# Designing a nanobody against an argininosuccinate lyase C-terminal domain-containing protein

The target is an argininosuccinate lyase C-terminal domain-containing protein from Pentapetalae.

Target sequence: MGDHNSSQASYIHLVHHLIEECIVLNMGKEECMDALFKHANIKPIITSTVWKELEKENKEFFEAYERRREEIATEKETARIIQDLLSRTTI

Starting nanobody, numbered sequentially: QVQLVESGGGLVQAGGSLRLSCAASGYTFSIVYMGWYRQAPGKERELVAGIITRDDATYYADSVKGRFTISRDNAKNTVYLQMNSLKPEDTAVYYCAAITRRPGLYSYWGQGTQVTVSS

Co-folded model of the target and the binder:
């Protein structure tokens, strides 16, 4: 019934690998959809579908991943504010 | 920062074979994916075959499966596309692409090489 060696199965596998590379770069789902479309000509709906399946299979990982991304974004904003303050002259 | 040099295109009769090469140079250790794409006049560019550098997992479009083979030489960061049983509908400009992970996700494209298959 299912053909494990079908072009659809191998395409999903390729997309899965590329999503893993995006995750290493701390990218969210929408960033990943945009990047894989731009860089590999992968339709965003395909990336979104594979991403959702990964979330279902790895709920704890993706919950922690999104929390970490939120923490990093907050840290970057705080650092930017501090850098702006430090660059000002009080004279 | 990555340069791709393609070779091997040309004119061939239907049923014939060609081998395309794409040599990557420069900052190549961060390449995570290489692929062959093609674009015929008036058509959208399409992915023909791709390879993931981590485990050499491959993908082929249905139109070329069983006829084309993508392979990679790890030592030289070179990707090949062996094209057998060529058909007139394979006529297109073929592009090599690479995706790097460092310093961020970037793509690099070759200049394209013309493949023309005559009846």
């Amino acid at each position: 019934m299912g053909d494990h060696n079908s072009s659809q199965a191998s395409y999903i596998h390729l997309v899965h690998h590329l999503i893993e590379e995006c995750i290493v770069l701390n990218m969210g789902k929408e960033e990943c959809m945009d990047a894989l479309f731009k860089h590999a000509n992968i339709k965003p709906i395909i990336t979104s579908t594979v991403w959702k399946e990964l979330e279902k299979e790895n709920k704890e990982f993706f919950e922690a991943y999104e929390r970490r991304r939120e923490e990093i974004a907050t840290e970057k904003e705080t650092a930017r504010i501090i850098q702006d303050l430090l660059s000002r002259t009080t004279i | 920062q990555v340069q791709l040099v393609e070779s091997g295109g040309g004119l061939v009769q239907a049923g014939g074979s060609l081998r395309l090469s794409c040599a990557a140079s420069g900052y190549t250790f961060s390449i995570v994916y290489m692929g062959w794409y093609r674009q015929a006049p008036g058509k959208e560019r399409e992915l023909v075959a791709g390879i993931i550098t981590r485990d050499d997992a491959t993908y082929y479009a249905d139109s070329v499966k069983g006829r084309f083979t993508i392979s990679r030489d790890n030592a030289k960061n070179t990707v090949y596309l062996q094209m057998n049983s060529l058909k007139p509908e394979d006529t297109a400009v073929y592009y090599c692409a690479a995706i790097t992970r460092r310093p961020g996700l970037y793509s690099y494209w070759g200049q394209g090489t013309q493949v023309t298959v005559s009846s």

All structures and binding outcomes here are computed predictions, not measurements.

## CDR1 and CDR2 along the target helix

What happens when the binder's valine 32 changes to glycine? Val32, in CDR1, rests against target Glu21. The design is predicted to bind much worse than its parent, the best design so far. No reliable bound structure emerges, perhaps because glycine removes the packing and loosens the loop.

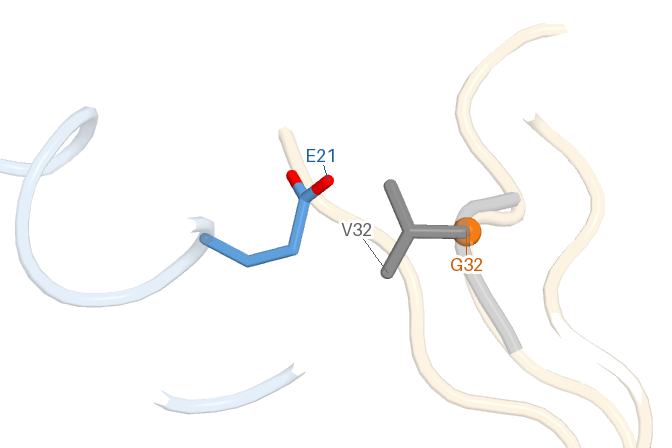
Valine 32 to glycine beside target Glu21, with the old side chain gray, the new orange and target residues blue. In every panel, a dashed line is a polar contact in that particular model; some don't hold up in repeat predictions, and the text doesn't count them.

What about valine 32 to leucine, at that same contact with target Glu21? This substitution is expected to hurt. The binder's placement is again uncertain, and the two results suggest that valine's compact, branched shape suits the site.

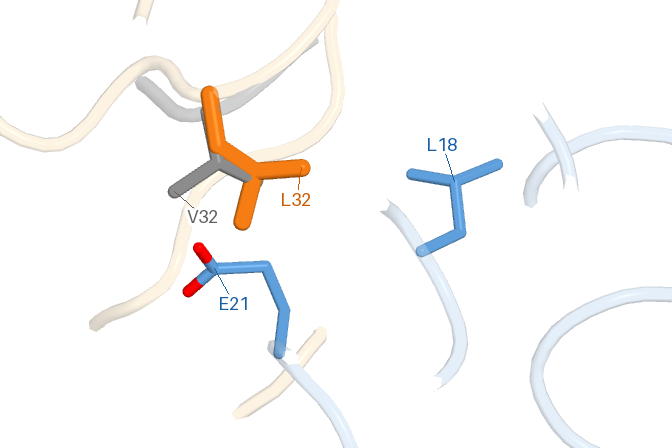
Valine 32 to leucine, with target Leu18 and Glu21.

How does arginine 54 to leucine fare? In CDR2, Arg54 hydrogen-bonds to target His17 and forms a salt bridge with target Glu20. The result is a large predicted loss, without a dependable model of the complex. Leucine can make neither polar interaction, which probably accounts for it.

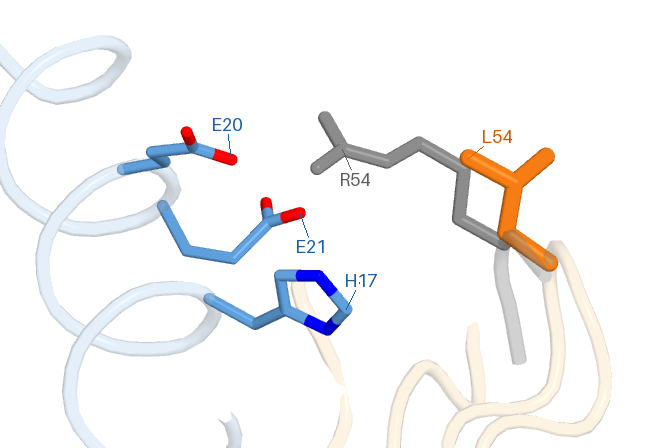
Arginine 54 to leucine, with target His17, Glu20 and Glu21.

## CDR3 and CDR2 across the site

What does glycine 104 to glutamate do? Gly104, in CDR3, only grazes target Leu25. The substitution is computed to be favorable, and this design becomes the parent. Glu104 has equally little contact with that leucine, so the contacts do not explain the gain.

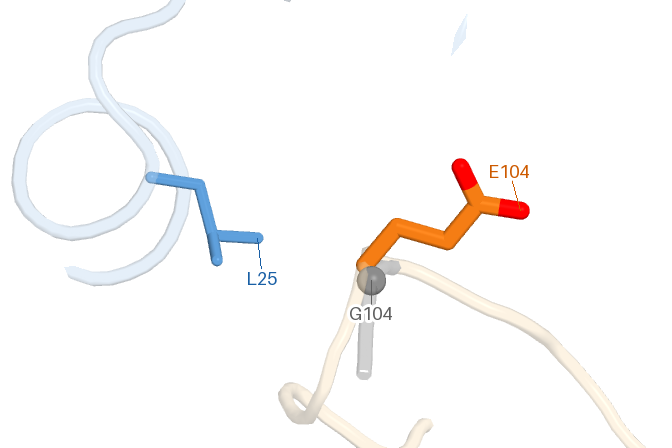
Glycine 104 to glutamate, with target Leu25.

Does alanine 57 to serine make a difference? Ala57, in CDR2, lies just within reach of target His13. The substitution is predicted to be tolerated, with no real change, and is not kept. Ser57 brushes target His13 and His17, apparently too lightly for its hydroxyl to matter.

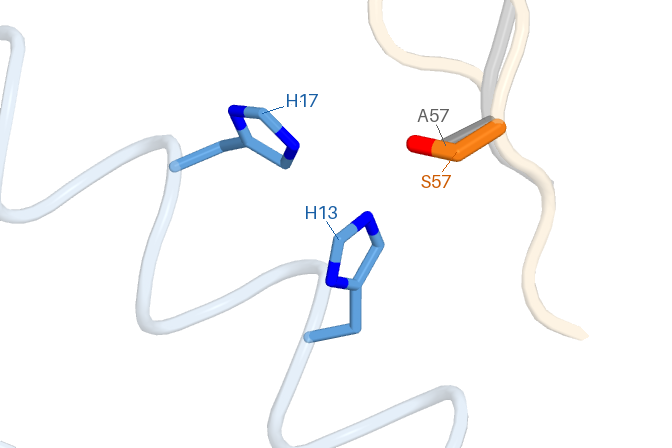
Alanine 57 to serine, with target His13 and His17.

What follows from serine 107 to tyrosine? Ser107, in CDR3, sits against target His39 and hydrogen-bonds to it through both backbone and side chain. The change is predicted to be very damaging. No convincing complex results, possibly because the ring cannot fit where serine bonds at short range.

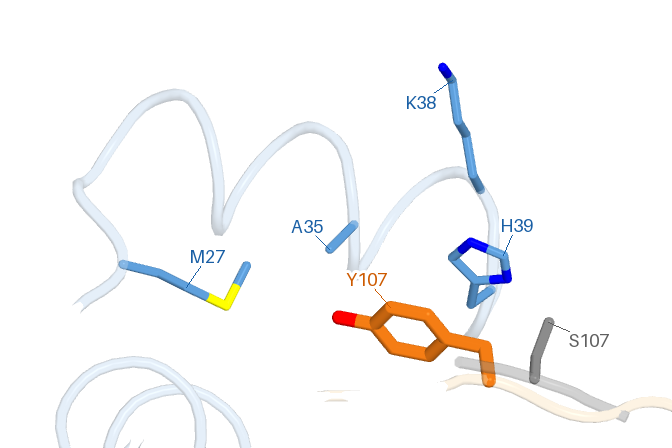
Serine 107 to tyrosine, with target Met27, Ala35, Lys38 and His39.

How does arginine 54 to tyrosine compare with the parent, whose arginine bonds to target His17 and Glu20? It is predicted to bind far worse, and its position on the target is unresolved. Tyrosine can hydrogen-bond but, like leucine, is uncharged, which points to the salt bridge as important.

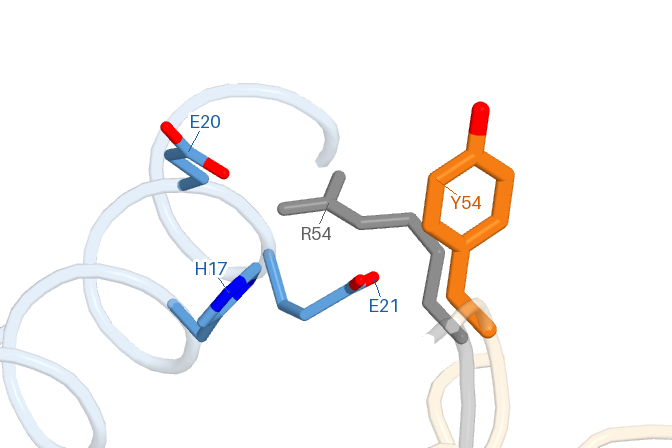
Arginine 54 to tyrosine, with target His17, Glu20 and Glu21.

And serine 107 to histidine, where the binder's serine is hydrogen-bonded to target His39? This is computed to be strongly unfavorable. The binder cannot be placed with confidence, suggesting that even a smaller polar ring is a poor stand-in for serine.

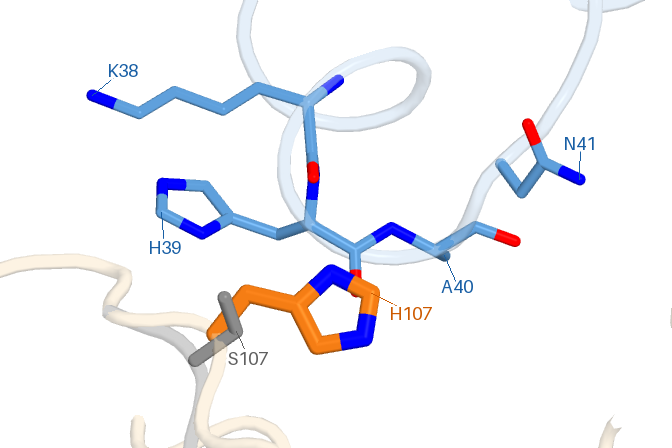
Serine 107 to histidine, laid onto the parent's pose, with target Lys38, His39, Ala40 and Asn41.

## Around target Leu14 and Leu18

What comes of tyrosine 33 to phenylalanine? Tyr33, in CDR1, lies against target Leu14 and Leu18. The outcome is a large predicted gain, and Phe33 joins Glu104 in the parent.

Phe33 retains only the Leu14 contact. Elsewhere, binder Arg54, Leu105 and Tyr106 gain packing against target His17, Ala35 and His39, respectively. Binder Ile52 leaves target Leu18, binder Tyr59 leaves target Leu14, and binder Asp55 loses its hydrogen bond to target His17. Removing a hydroxyl beside nonpolar leucines may make the ring easier to bury, though the wider shifts could also contribute.

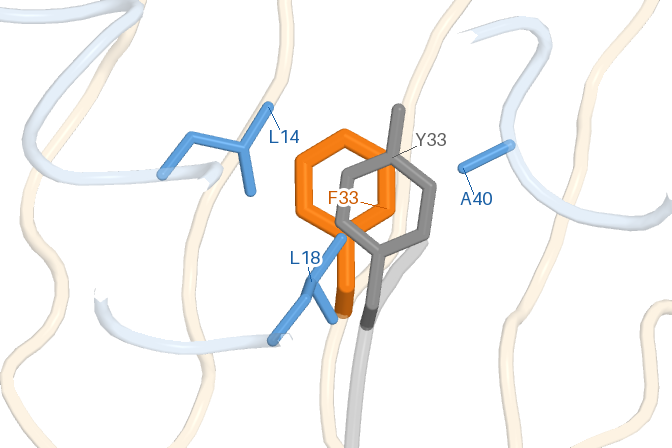
Tyrosine 33 to phenylalanine, with target Leu14, Leu18 and Ala40.

What is the effect of alanine 57 to proline, where the binder's alanine scarcely reaches target His13? It is expected to hurt. Pro57 packs against that histidine, and binder Arg101 gains contact with target Val24 and Leu25. The added contacts do not explain the loss, but proline may strain the CDR2 backbone.

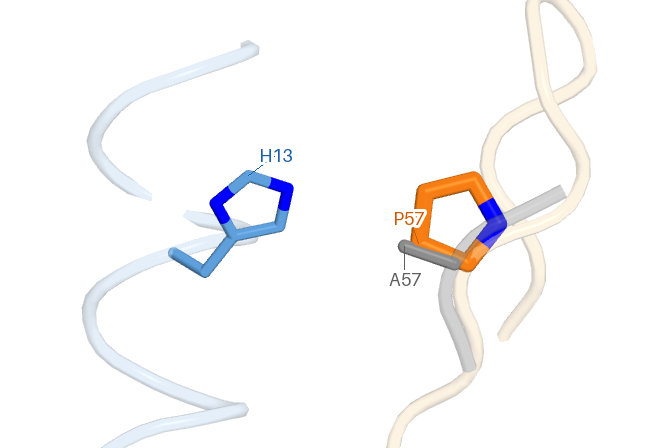
Alanine 57 to proline, with target His13.

Does isoleucine 99 to leucine matter? In the parent's CDR3, Ile99 touches target Leu18 and Ala40. Predicted binding is about the same, so isoleucine stays. Leu99 keeps target Leu18 and trades Ala40 for His39, suggesting that either aliphatic shape can fill this space.

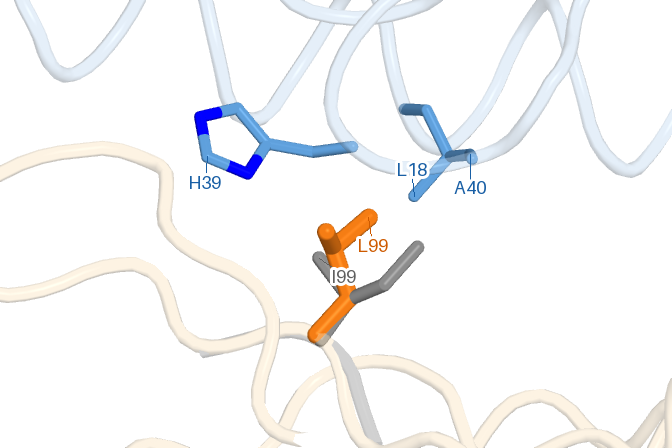
Isoleucine 99 to leucine, with target Leu18, His39 and Ala40.

What if the substitution is arginine 101 to tyrosine? Arg101, in CDR3, forms a salt bridge with target Glu21. A large loss is predicted, and the model gives no trustworthy bound arrangement. Losing the charge pair is the likely cause.

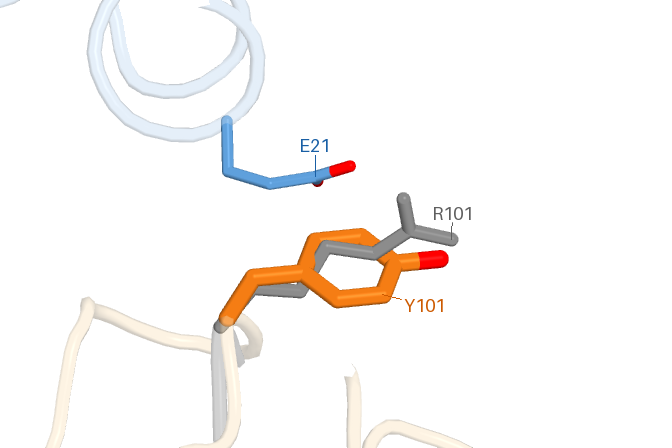
Arginine 101 to tyrosine, with target Glu21.

How does the design respond to phenylalanine 33 to tryptophan? Binder Phe33 rests on target Leu14. The substitution is predicted to be highly damaging. Trp33 still meets that leucine, and binder Ile99 gains contact with target His39, so the contacts offer no clear cause. The larger ring or its polar NH may suit this patch poorly.

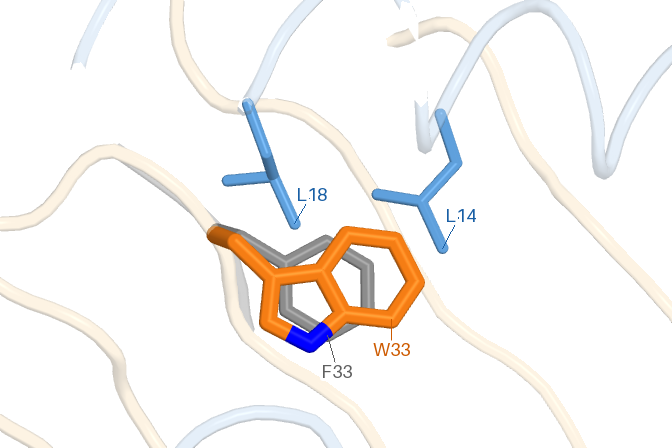
Phenylalanine 33 to tryptophan, with target Leu14 and Leu18.

## The flanks near target Ser7, Leu25 and His39

Where does tyrosine 59 to aspartate lead? Tyr59, in CDR2, covers target Ser7, Ser10 and Tyr11. The design is predicted to bind worse.

Asp59 touches target Ser10, Tyr11 and Leu14 and hydrogen-bonds to the backbone of target His13. Other binder residues gain contacts with target Tyr11, Leu18 and Asn41, but lose a hydrogen bond to target Ser7 and packing against target His17 and Ala35. A small charged group probably fits this largely uncharged surface less well than a broad ring.

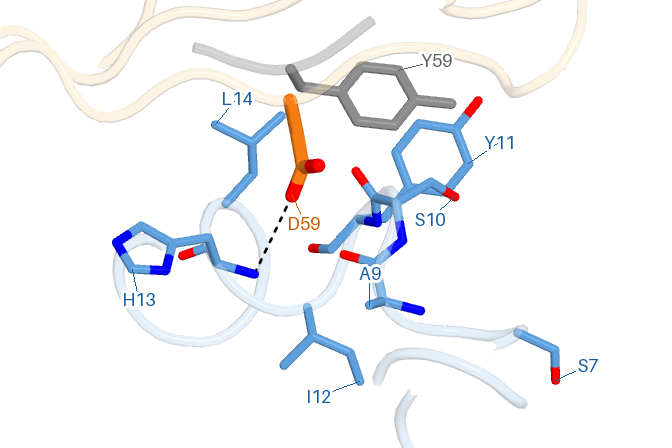
Tyrosine 59 to aspartate, with target residues including Ser7, Ser10, Tyr11, His13 and Leu14.

What about proline 103 to aspartate? Pro103, in CDR3, makes only glancing contact with target Leu25. The substitution is predicted to be advantageous and is carried forward.

Asp103 remains just as peripheral. Binder Ile99 gains packing against target His39, as does binder Arg101 against target Val24 and Leu25, while binder Leu105 and Tyr106 lose their respective contacts with target Ala35 and His39. Replacing proline may let the loop settle differently.

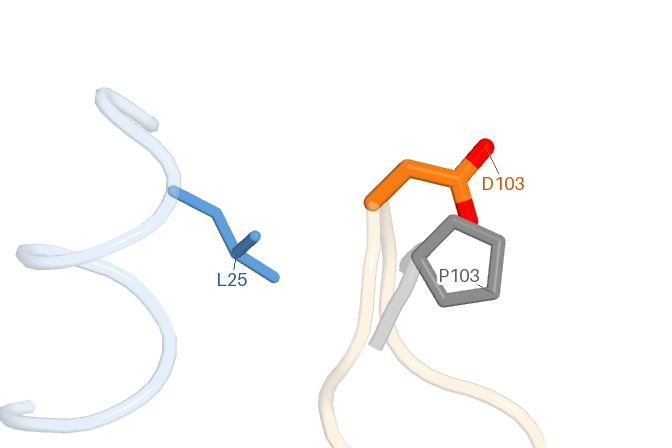
Proline 103 to aspartate, with target Leu25.

How does serine 107 to histidine fare in this parent? Binder Ser107 still packs against target His39 and bonds to it through backbone and side chain. The design is predicted to bind much worse. His107 touches that residue and hydrogen-bonds to its backbone, but serine's bonding pattern is gone. As with the earlier rings, bulk seems to be the problem.

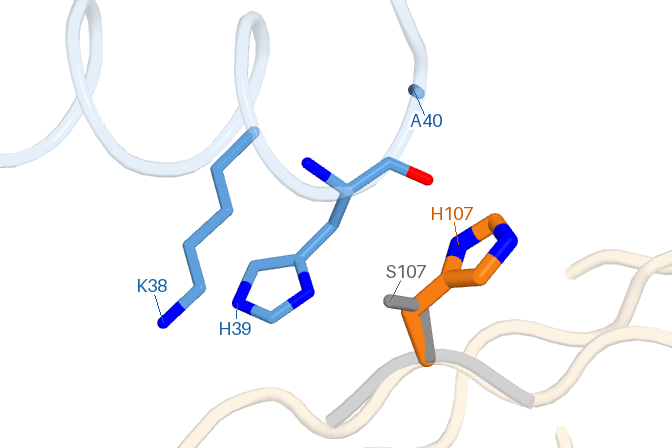
Serine 107 to histidine, with target Lys38, His39 and Ala40.

## The whole interface

The best design combines tyrosine 33 to phenylalanine, proline 103 to aspartate and glycine 104 to glutamate. It is predicted to bind far better than the starting nanobody, with a confidently modelled interface.

Final sequence: QVQLVESGGGLVQAGGSLRLSCAASGYTFSIVFMGWYRQAPGKERELVAGIITRDDATYYADSVKGRFTISRDNAKNTVYLQMNSLKPEDTAVYYCAAITRRDELYSYWGQGTQVTVSS

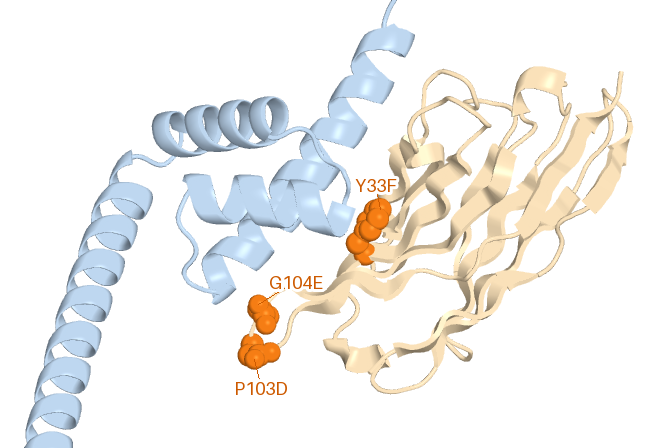
The final complex, with the target pale blue, the binder pale orange and side chains that differ from the start as orange spheres.

What does this target want from a binder? The predictions favor arginines at binder positions 54 and 101, paired with target Glu20 and Glu21, and a small serine at 107, hydrogen-bonded to target His39. For packing, they favor binder Phe33 on target Leu14, binder Val32 on target Glu21 and binder Tyr59 over target Ser10 and Tyr11. Binder position 99 accepts isoleucine or leucine against target Leu18. Aspartate at 103 and glutamate at 104 in CDR3 are each expected to help, although neither makes a salt bridge with the target.

In the binder, the predictions argue against replacing either arginine with the uncharged residues tried, and against glycine or leucine at 32, tryptophan at 33, proline at 57, aspartate at 59 and rings at 107.